# Side-chain choices in a nanobody against a YokE-like PH domain protein

The starting design was a nanobody (VHH) modelled against a bacterial YokE-like PH domain-containing protein. Every structure and outcome described here was computed, and none was measured in an experiment.

Target sequence: MILDNVNPNDLFPTEKKGPSVLGIIEYQVQGENEFEGAFIATNERLIMNVDMNGQFYYRSISYNEIEKIDYDGQTIMFKFNIGNVPMHDIKSANVEMFVEYVKQHMIV

Starting nanobody: EVQLVESGGGLVQPGRSLTLSCAASGFDFASSWMGWYRQAPGKQRELVAAIYRVDTIYADSVKGRFTISRDNAKNSIYLQMNSLRPEDTALYYCAKSTGKNFWAVIRGVGLYWGQGTQVTVSS

Predicted structure:
Amino acid sequence: MILDNVNPNDLFPTEKKGPSVLGIIEYQVQGENEFEGAFIATNERLIMNVDMNGQFYYRSISYNEIEKIDYDGQTIMFKFNIGNVPMHDIKSANVEMFVEYVKQHMIV
Amino acid sequence: EVQLVESGGGLVQPGRSLTLSCAASGFDFASSWMGWYRQAPGKQRELVAAIYRVDTIYADSVKGRFTISRDNAKNSIYLQMNSLRPEDTALYYCAKSTGKNFWAVIRGVGLYWGQGTQVTVSS
Repeated sequence: MILDNVNPNDLFPTEKKGPSVLGIIEYQVQGENEFEGAFIATNERLIMNVDMNGQFYYRSISYNEIEKIDYDGQTIMFKFNIGNVPMHDIKSANVEMFVEYVKQHMIV
Repeated sequence: EVQLVESGGGLVQPGRSLTLSCAASGFDFASSWMGWYRQAPGKQRELVAAIYRVDTIYADSVKGRFTISRDNAKNSIYLQMNSLRPEDTALYYCAKSTGKNFWAVIRGVGLYWGQGTQVTVSS
């Protein structure tokens, strides 16, 4: 499975894929604390894919549910209304372009 | 006081569709993650789909075939199940979360559960 991409047929008719990031997502649930995942920004939403030990989950997130996004040069912190999601060991080429893209869509 | 009542399960042939419904009461419906979980014989209960406001989670095994939706006016969630396969056979549970943590929702921790409705996909 390719985490940092999306099938064009899964997008809305007016939706265009934007930048994406791939890395390690941190969270702690009973001894499990890191999973490989990706965020894919589109002109309409943020898509999150995670690989939880071979179980793959797809999450669709409205830009209105993102409280803040911060990047310190190594870690992206996504602050959602429903909790924080840090991402590190990012393999993507232009993380700052991704972060700026998301921020611009949050203003709407 | 929390009540979750599932309906819409049944026996169907492979490739067919079903819609599950869950009527909820006894809590602030709009402020909770709600979801559908399933348990096949001999397997652990697993998340199928969840919804909080307009944000959704799907297991990859059902993405593109199943759609979760929410109707706040009716205090209900729905699961539209298309292109059903024998491996979708399970007892399907409606659930609500008391927390907003999506990892807990995926793992099925800290939830109130309905009684379940059986879905059987067989020739």

Residues are numbered sequentially along each chain, without an antibody numbering scheme.

The binder lay along a target strand, its Thr56, Tyr58 and Asp60 making backbone hydrogen bonds with target Ser60, Tyr58 and Phe56, respectively. In CDR3, binder Phe102, Trp103 and Ile106 covered a largely hydrophobic face of the target's sheet. Binder Trp33, Tyr52 and Lys100 gathered around Ile82 in a target loop.

## 1. Ile57Trp

With Ile57Trp in CDR2, the binder was predicted to engage the target less well. The isoleucine had rested against target Tyr57 and Arg59, whereas the tryptophan candidate could not be placed with confidence. An indole may have been too bulky beside the paired strands. The start remained the working design.

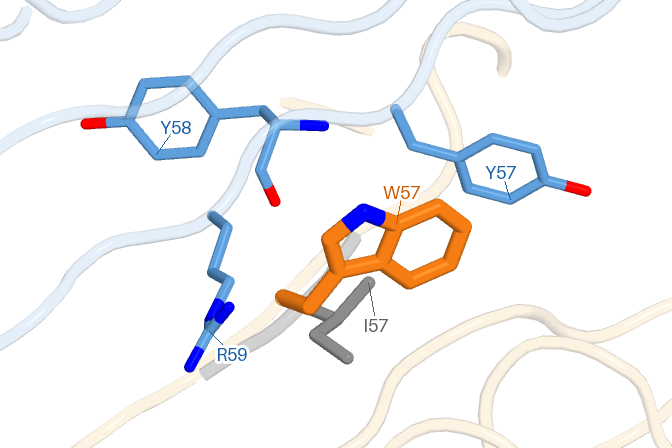
Ile57Trp laid onto the earlier pose, with the old side chain in gray, the new one in orange and target Tyr57, Tyr58 and Arg59 in blue. In every panel, a dashed line is a polar contact in that particular model; the text follows the consensus of the predictions, so the two can differ.

## 2. Asp55Leu

Asp55Leu in CDR2 was computed to be detrimental to binding and was dropped. The aspartate had touched target Ile61 and Glu65 and hydrogen-bonded to the backbone of Ser62. Leucine removed a negative charge near Glu65 but gave no reliable pose, suggesting that a polar group mattered more than relief from repulsion.

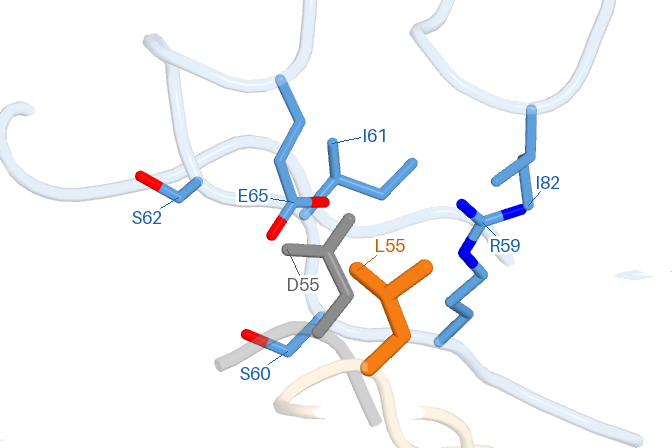
Asp55Leu near target Arg59, Ile61, Ser62 and Glu65.

## 3. Asn101Met

The expected result of Asn101Met in CDR3 was weaker binding. Asparagine had lain against target Tyr27 and hydrogen-bonded to it. Methionine, longer and lacking the amide, left the binder's position uncertain, and the working design stood.

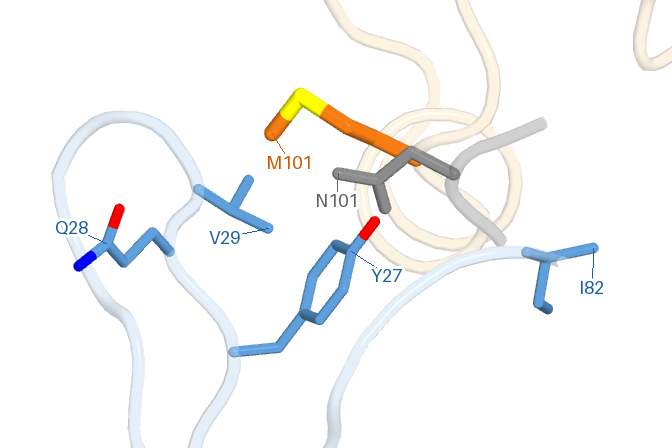
Asn101Met with target Tyr27, Gln28, Val29 and Ile82.

## 4. Asn101Tyr

When the binder took on Asn101Tyr, its predicted engagement was impaired, so asparagine stayed. Tyrosine could in principle have hydrogen-bonded to target Tyr27 too, yet no dependable complex emerged. Together with the methionine result, this suggested a preference for a compact side chain.

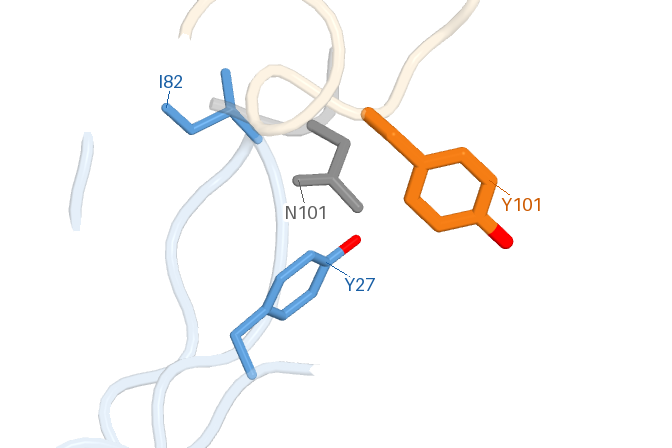
Asn101Tyr overlaid on the earlier pose, beside target Tyr27 and Ile82.

## 5. Arg53Asn

Arg53Asn in CDR2 was predicted to benefit binding and entered the working design. Arginine had formed a salt bridge with Glu65 on a target helix, and asparagine made a hydrogen bond to it instead. Meanwhile, binder Asp55 drew away from the like-charged Glu65 and lost its bond to the target Ser62 backbone. Reduced repulsion may have outweighed the interactions given up.

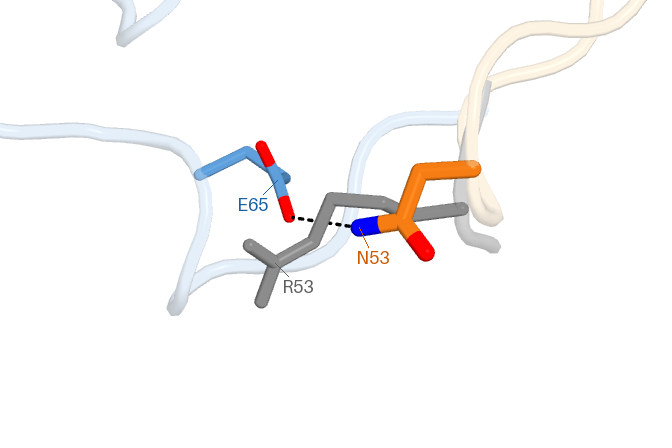
Arg53Asn beside target Glu65.

## 6. Phe102Tyr

Phe102Tyr in CDR3 brought a decline in modelled binding and was set aside. Phenylalanine had contacted target Met48, Arg59, Ile82 and Val85. Tyrosine gained a hydrogen bond to Arg59 but lost Val85, while binder Asn101 parted from target Tyr27 and binder Trp103 from target Phe35. Accommodating the hydroxyl apparently disturbed the neighbouring packing.

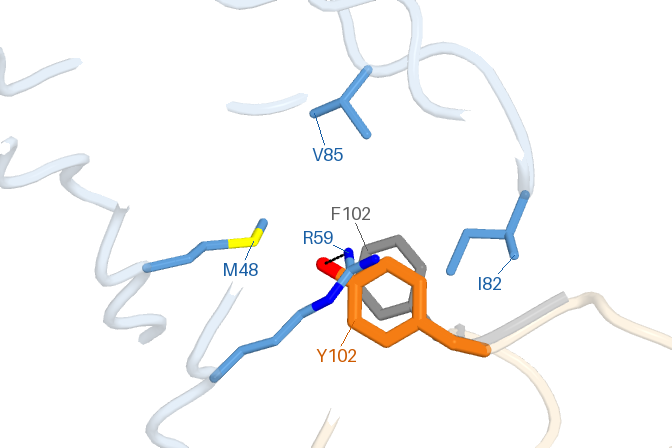
Phe102Tyr among target Met48, Arg59, Ile82 and Val85.

## 7. Ile57Trp

When Ile57Trp was introduced alongside Asn53, predicted engagement fell sharply, and isoleucine was retained. Its packing against target Tyr57 and Arg59 again gave way to an uncertain pose, consistent with limited room in both backgrounds.

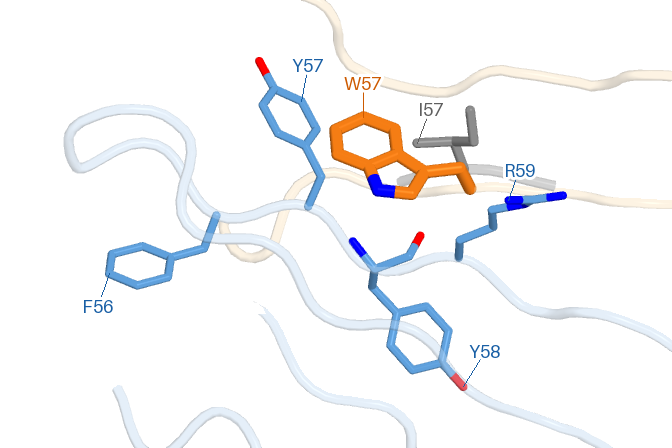
Ile57Trp superposed on the earlier pose, with target Phe56, Tyr57, Tyr58 and Arg59.

## 8. Lys100Leu

Relative to the working design, Lys100Leu in CDR3 was computed to favor binding, and it was carried forward. Both side chains touched target Ile82, but leucine probably suited that aliphatic partner better, offering a branched hydrocarbon surface without a charge. The gain came even though binder Asn101 lost its hydrogen bond and packing with target Tyr27.

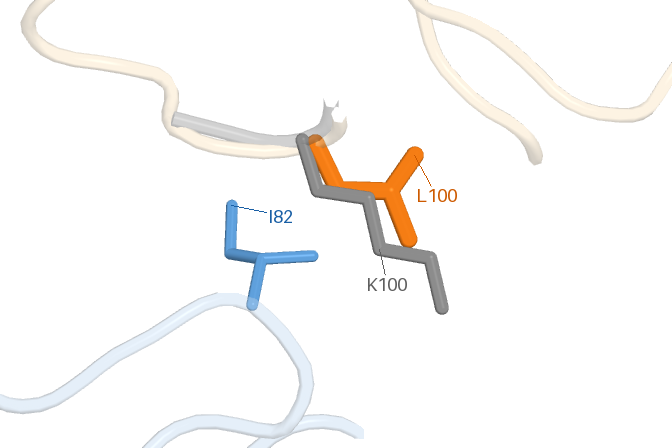
Lys100Leu next to target Ile82.

## 9. Leu100Ser

The predicted result of Leu100Ser was a large loss of binding, so leucine stayed. Serine still reached target Ile82, but a small polar residue presumably buried much less of it. A contact can persist while its quality changes.

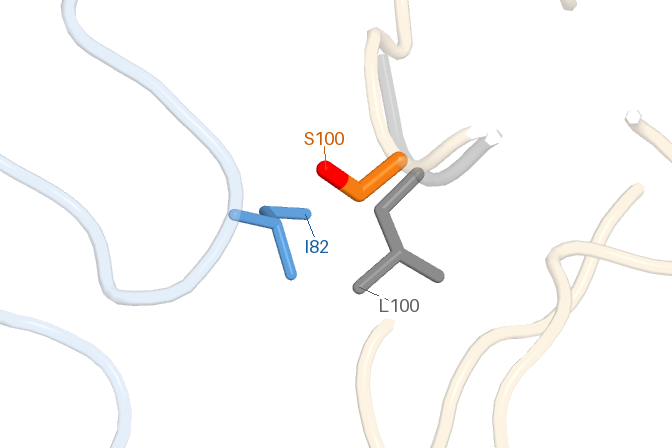
Leu100Ser next to target Ile82.

## 10. Asn101Met

With Asn101Met added to the current working design, computed engagement was severely impaired, and the mutation was rejected. Asparagine had no stable target contact at this stage, yet the methionine candidate found no convincing placement. Lost contacts could not explain this, though an effect on the shape of CDR3 was possible.

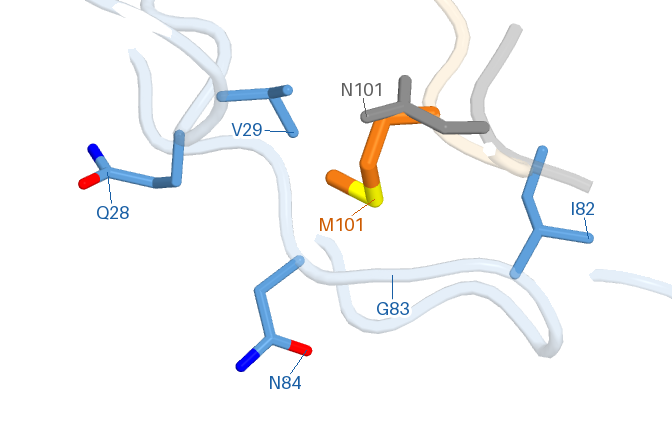
Asn101Met with target Gln28, Val29, Ile82, Gly83 and Asn84.

## 11. Tyr58Leu

Binder mutation Tyr58Leu in CDR2 was predicted to be highly detrimental and was not kept. Leucine preserved both the backbone hydrogen bond and the packing with the target's own Tyr58. Elsewhere, binder Trp33 met target Arg59 and binder Asn101 met target Tyr27, while binder Asp55 approached the like charge of target Glu65. That repulsion or the missing aromatic surface may have been responsible, but the contacts did not settle the matter.

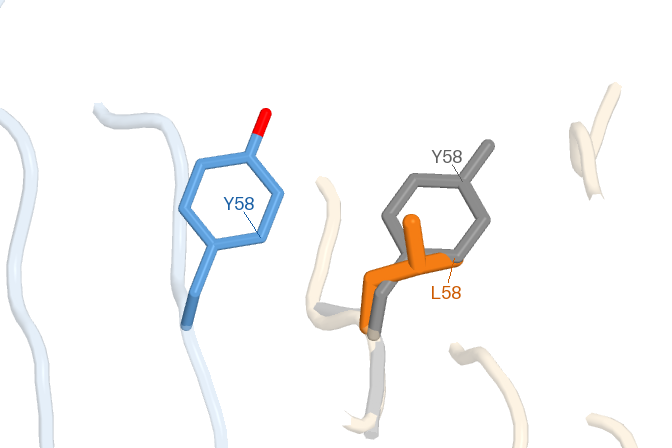
Binder Tyr58Leu beside target Tyr58.

## 12. Trp103Lys

Trp103Lys in CDR3 led to a steep drop in expected binding, leaving the working design unchanged. Tryptophan had spread across target Ile25, Tyr27, Phe35, Met48, Val50 and Val85. With lysine, no trustworthy pose was obtained. A slender, charged chain was probably a poor substitute for a broad ring on this hydrophobic patch.

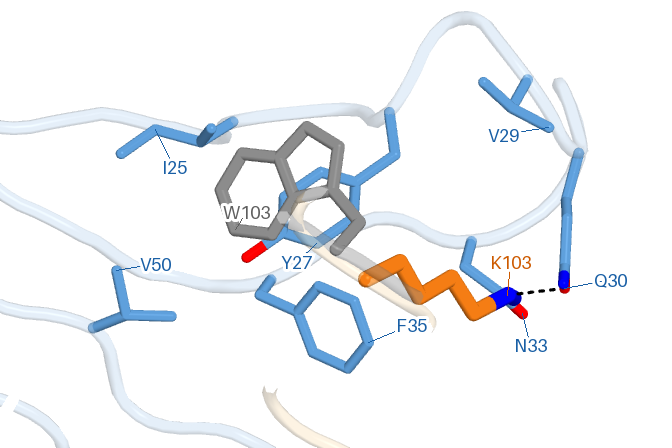
Trp103Lys with target Ile25, Tyr27, Val29, Phe35 and Val50.

## 13. Asp55Leu

When the updated binder took on Asp55Leu, its predicted engagement was greatly weakened, and aspartate remained. By now that residue formed a salt bridge with target Arg59, which leucine could not supply, and the candidate's placement was unresolved. In both backgrounds, leucine had replaced a side chain with a polar partner, a plausible common cause.

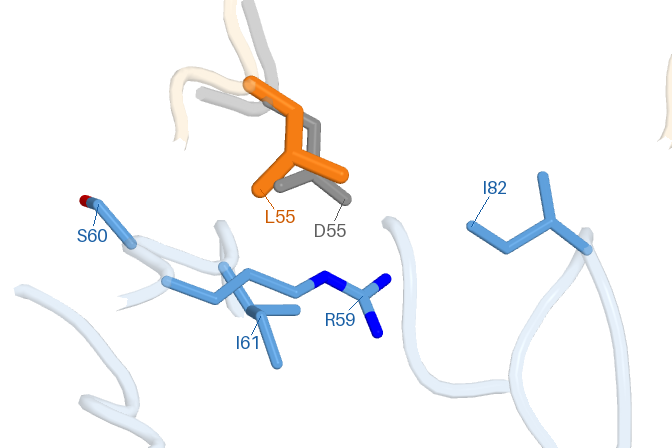
Asp55Leu laid over the earlier pose, near target Arg59, Ser60, Ile61 and Ile82.

## 14. Phe102Pro

Phe102Pro was modelled as beneficial for binding and joined the working design. Proline kept contact with target Arg59 and Ile82 but gave up Met48 and Val85. Binder Trp103 lost target Ile25, and binder Asp55 lost its salt bridge and neared target Glu65. These changes did not explain the gain. Proline restricts the backbone, so it may have held CDR3 in a suitable shape.

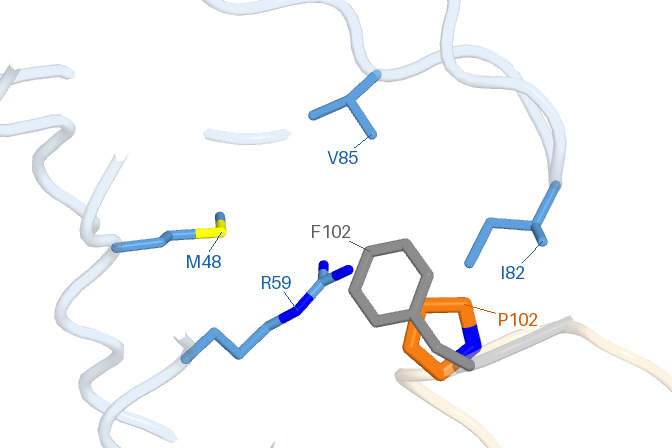
Phe102Pro among target Met48, Arg59, Ile82 and Val85.

## 15. Leu100Trp

The computed consequence of Leu100Trp was much weaker binding, so leucine was kept. It had sat against target Ile82, whereas the tryptophan candidate had no well-defined position. Considered with lysine and serine, this suggested that the site needed moderate size as well as hydrophobicity.

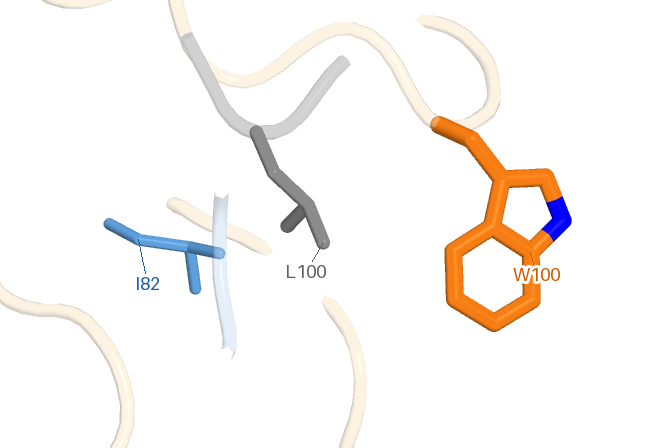
Leu100Trp overlaid on the earlier pose, beside target Ile82.

## 16. Ser31Gly

With Ser31Gly in CDR1, predicted engagement was enhanced, and the mutation was adopted. Neither residue made lasting contact with the target. Elsewhere, binder Asp55 regained its salt bridge with target Arg59, and binder Trp103 lost contact with target Met52. The benefit was presumably indirect, perhaps arising from backbone conformations open to glycine.

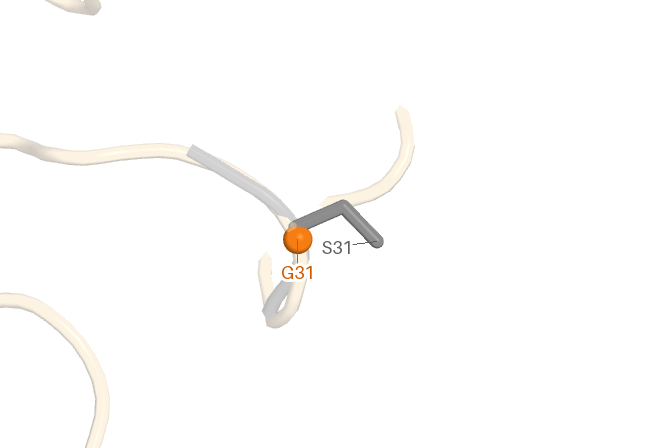
Ser31Gly, with no target residue close enough to be drawn.

## The final design and what the target favors

The best design carried Ser31Gly, Arg53Asn, Lys100Leu and Phe102Pro. It had a confidently modelled interface and was predicted to bind far better than the start.

Final nanobody: EVQLVESGGGLVQPGRSLTLSCAASGFDFAGSWMGWYRQAPGKQRELVAAIYNVDTIYADSVKGRFTISRDNAKNSIYLQMNSLRPEDTALYYCAKSTGLNPWAVIRGVGLYWGQGTQVTVSS

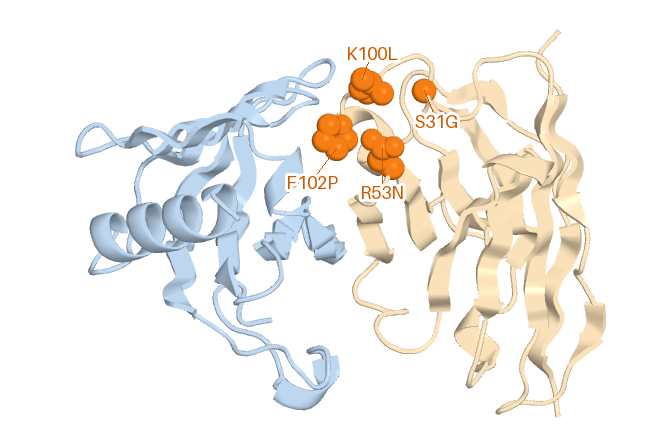
The whole final complex, with the target in pale blue, the binder in pale orange and the side chains that differ from the start as orange spheres.

The predictions favored a binder whose residues 56, 58 and 60 paired through their backbones with the target strand from Phe56 to Ser60. Along that stretch, the preferred binder side chains were a compact isoleucine at 57, an aromatic tyrosine at 58 and an aspartate at 55 within reach of target Arg59.

In CDR3, they favored a medium-sized aliphatic residue at 100 against target Ile82, proline at 102, and tryptophan at 103 over target Tyr27, Phe35, Met48 and Val50. A small, polar asparagine suited binder position 101, which again hydrogen-bonded to target Tyr27 in the final complex. Binder Gly31 and Asn53 were also preferred, although neither ended with a steady target contact.

The predictions argued against tryptophan at binder position 57 or 100, serine or lysine at 100, leucine at 55 or 58, methionine or tyrosine at 101, tyrosine at 102, and a charged lysine on the hydrophobic patch beneath 103.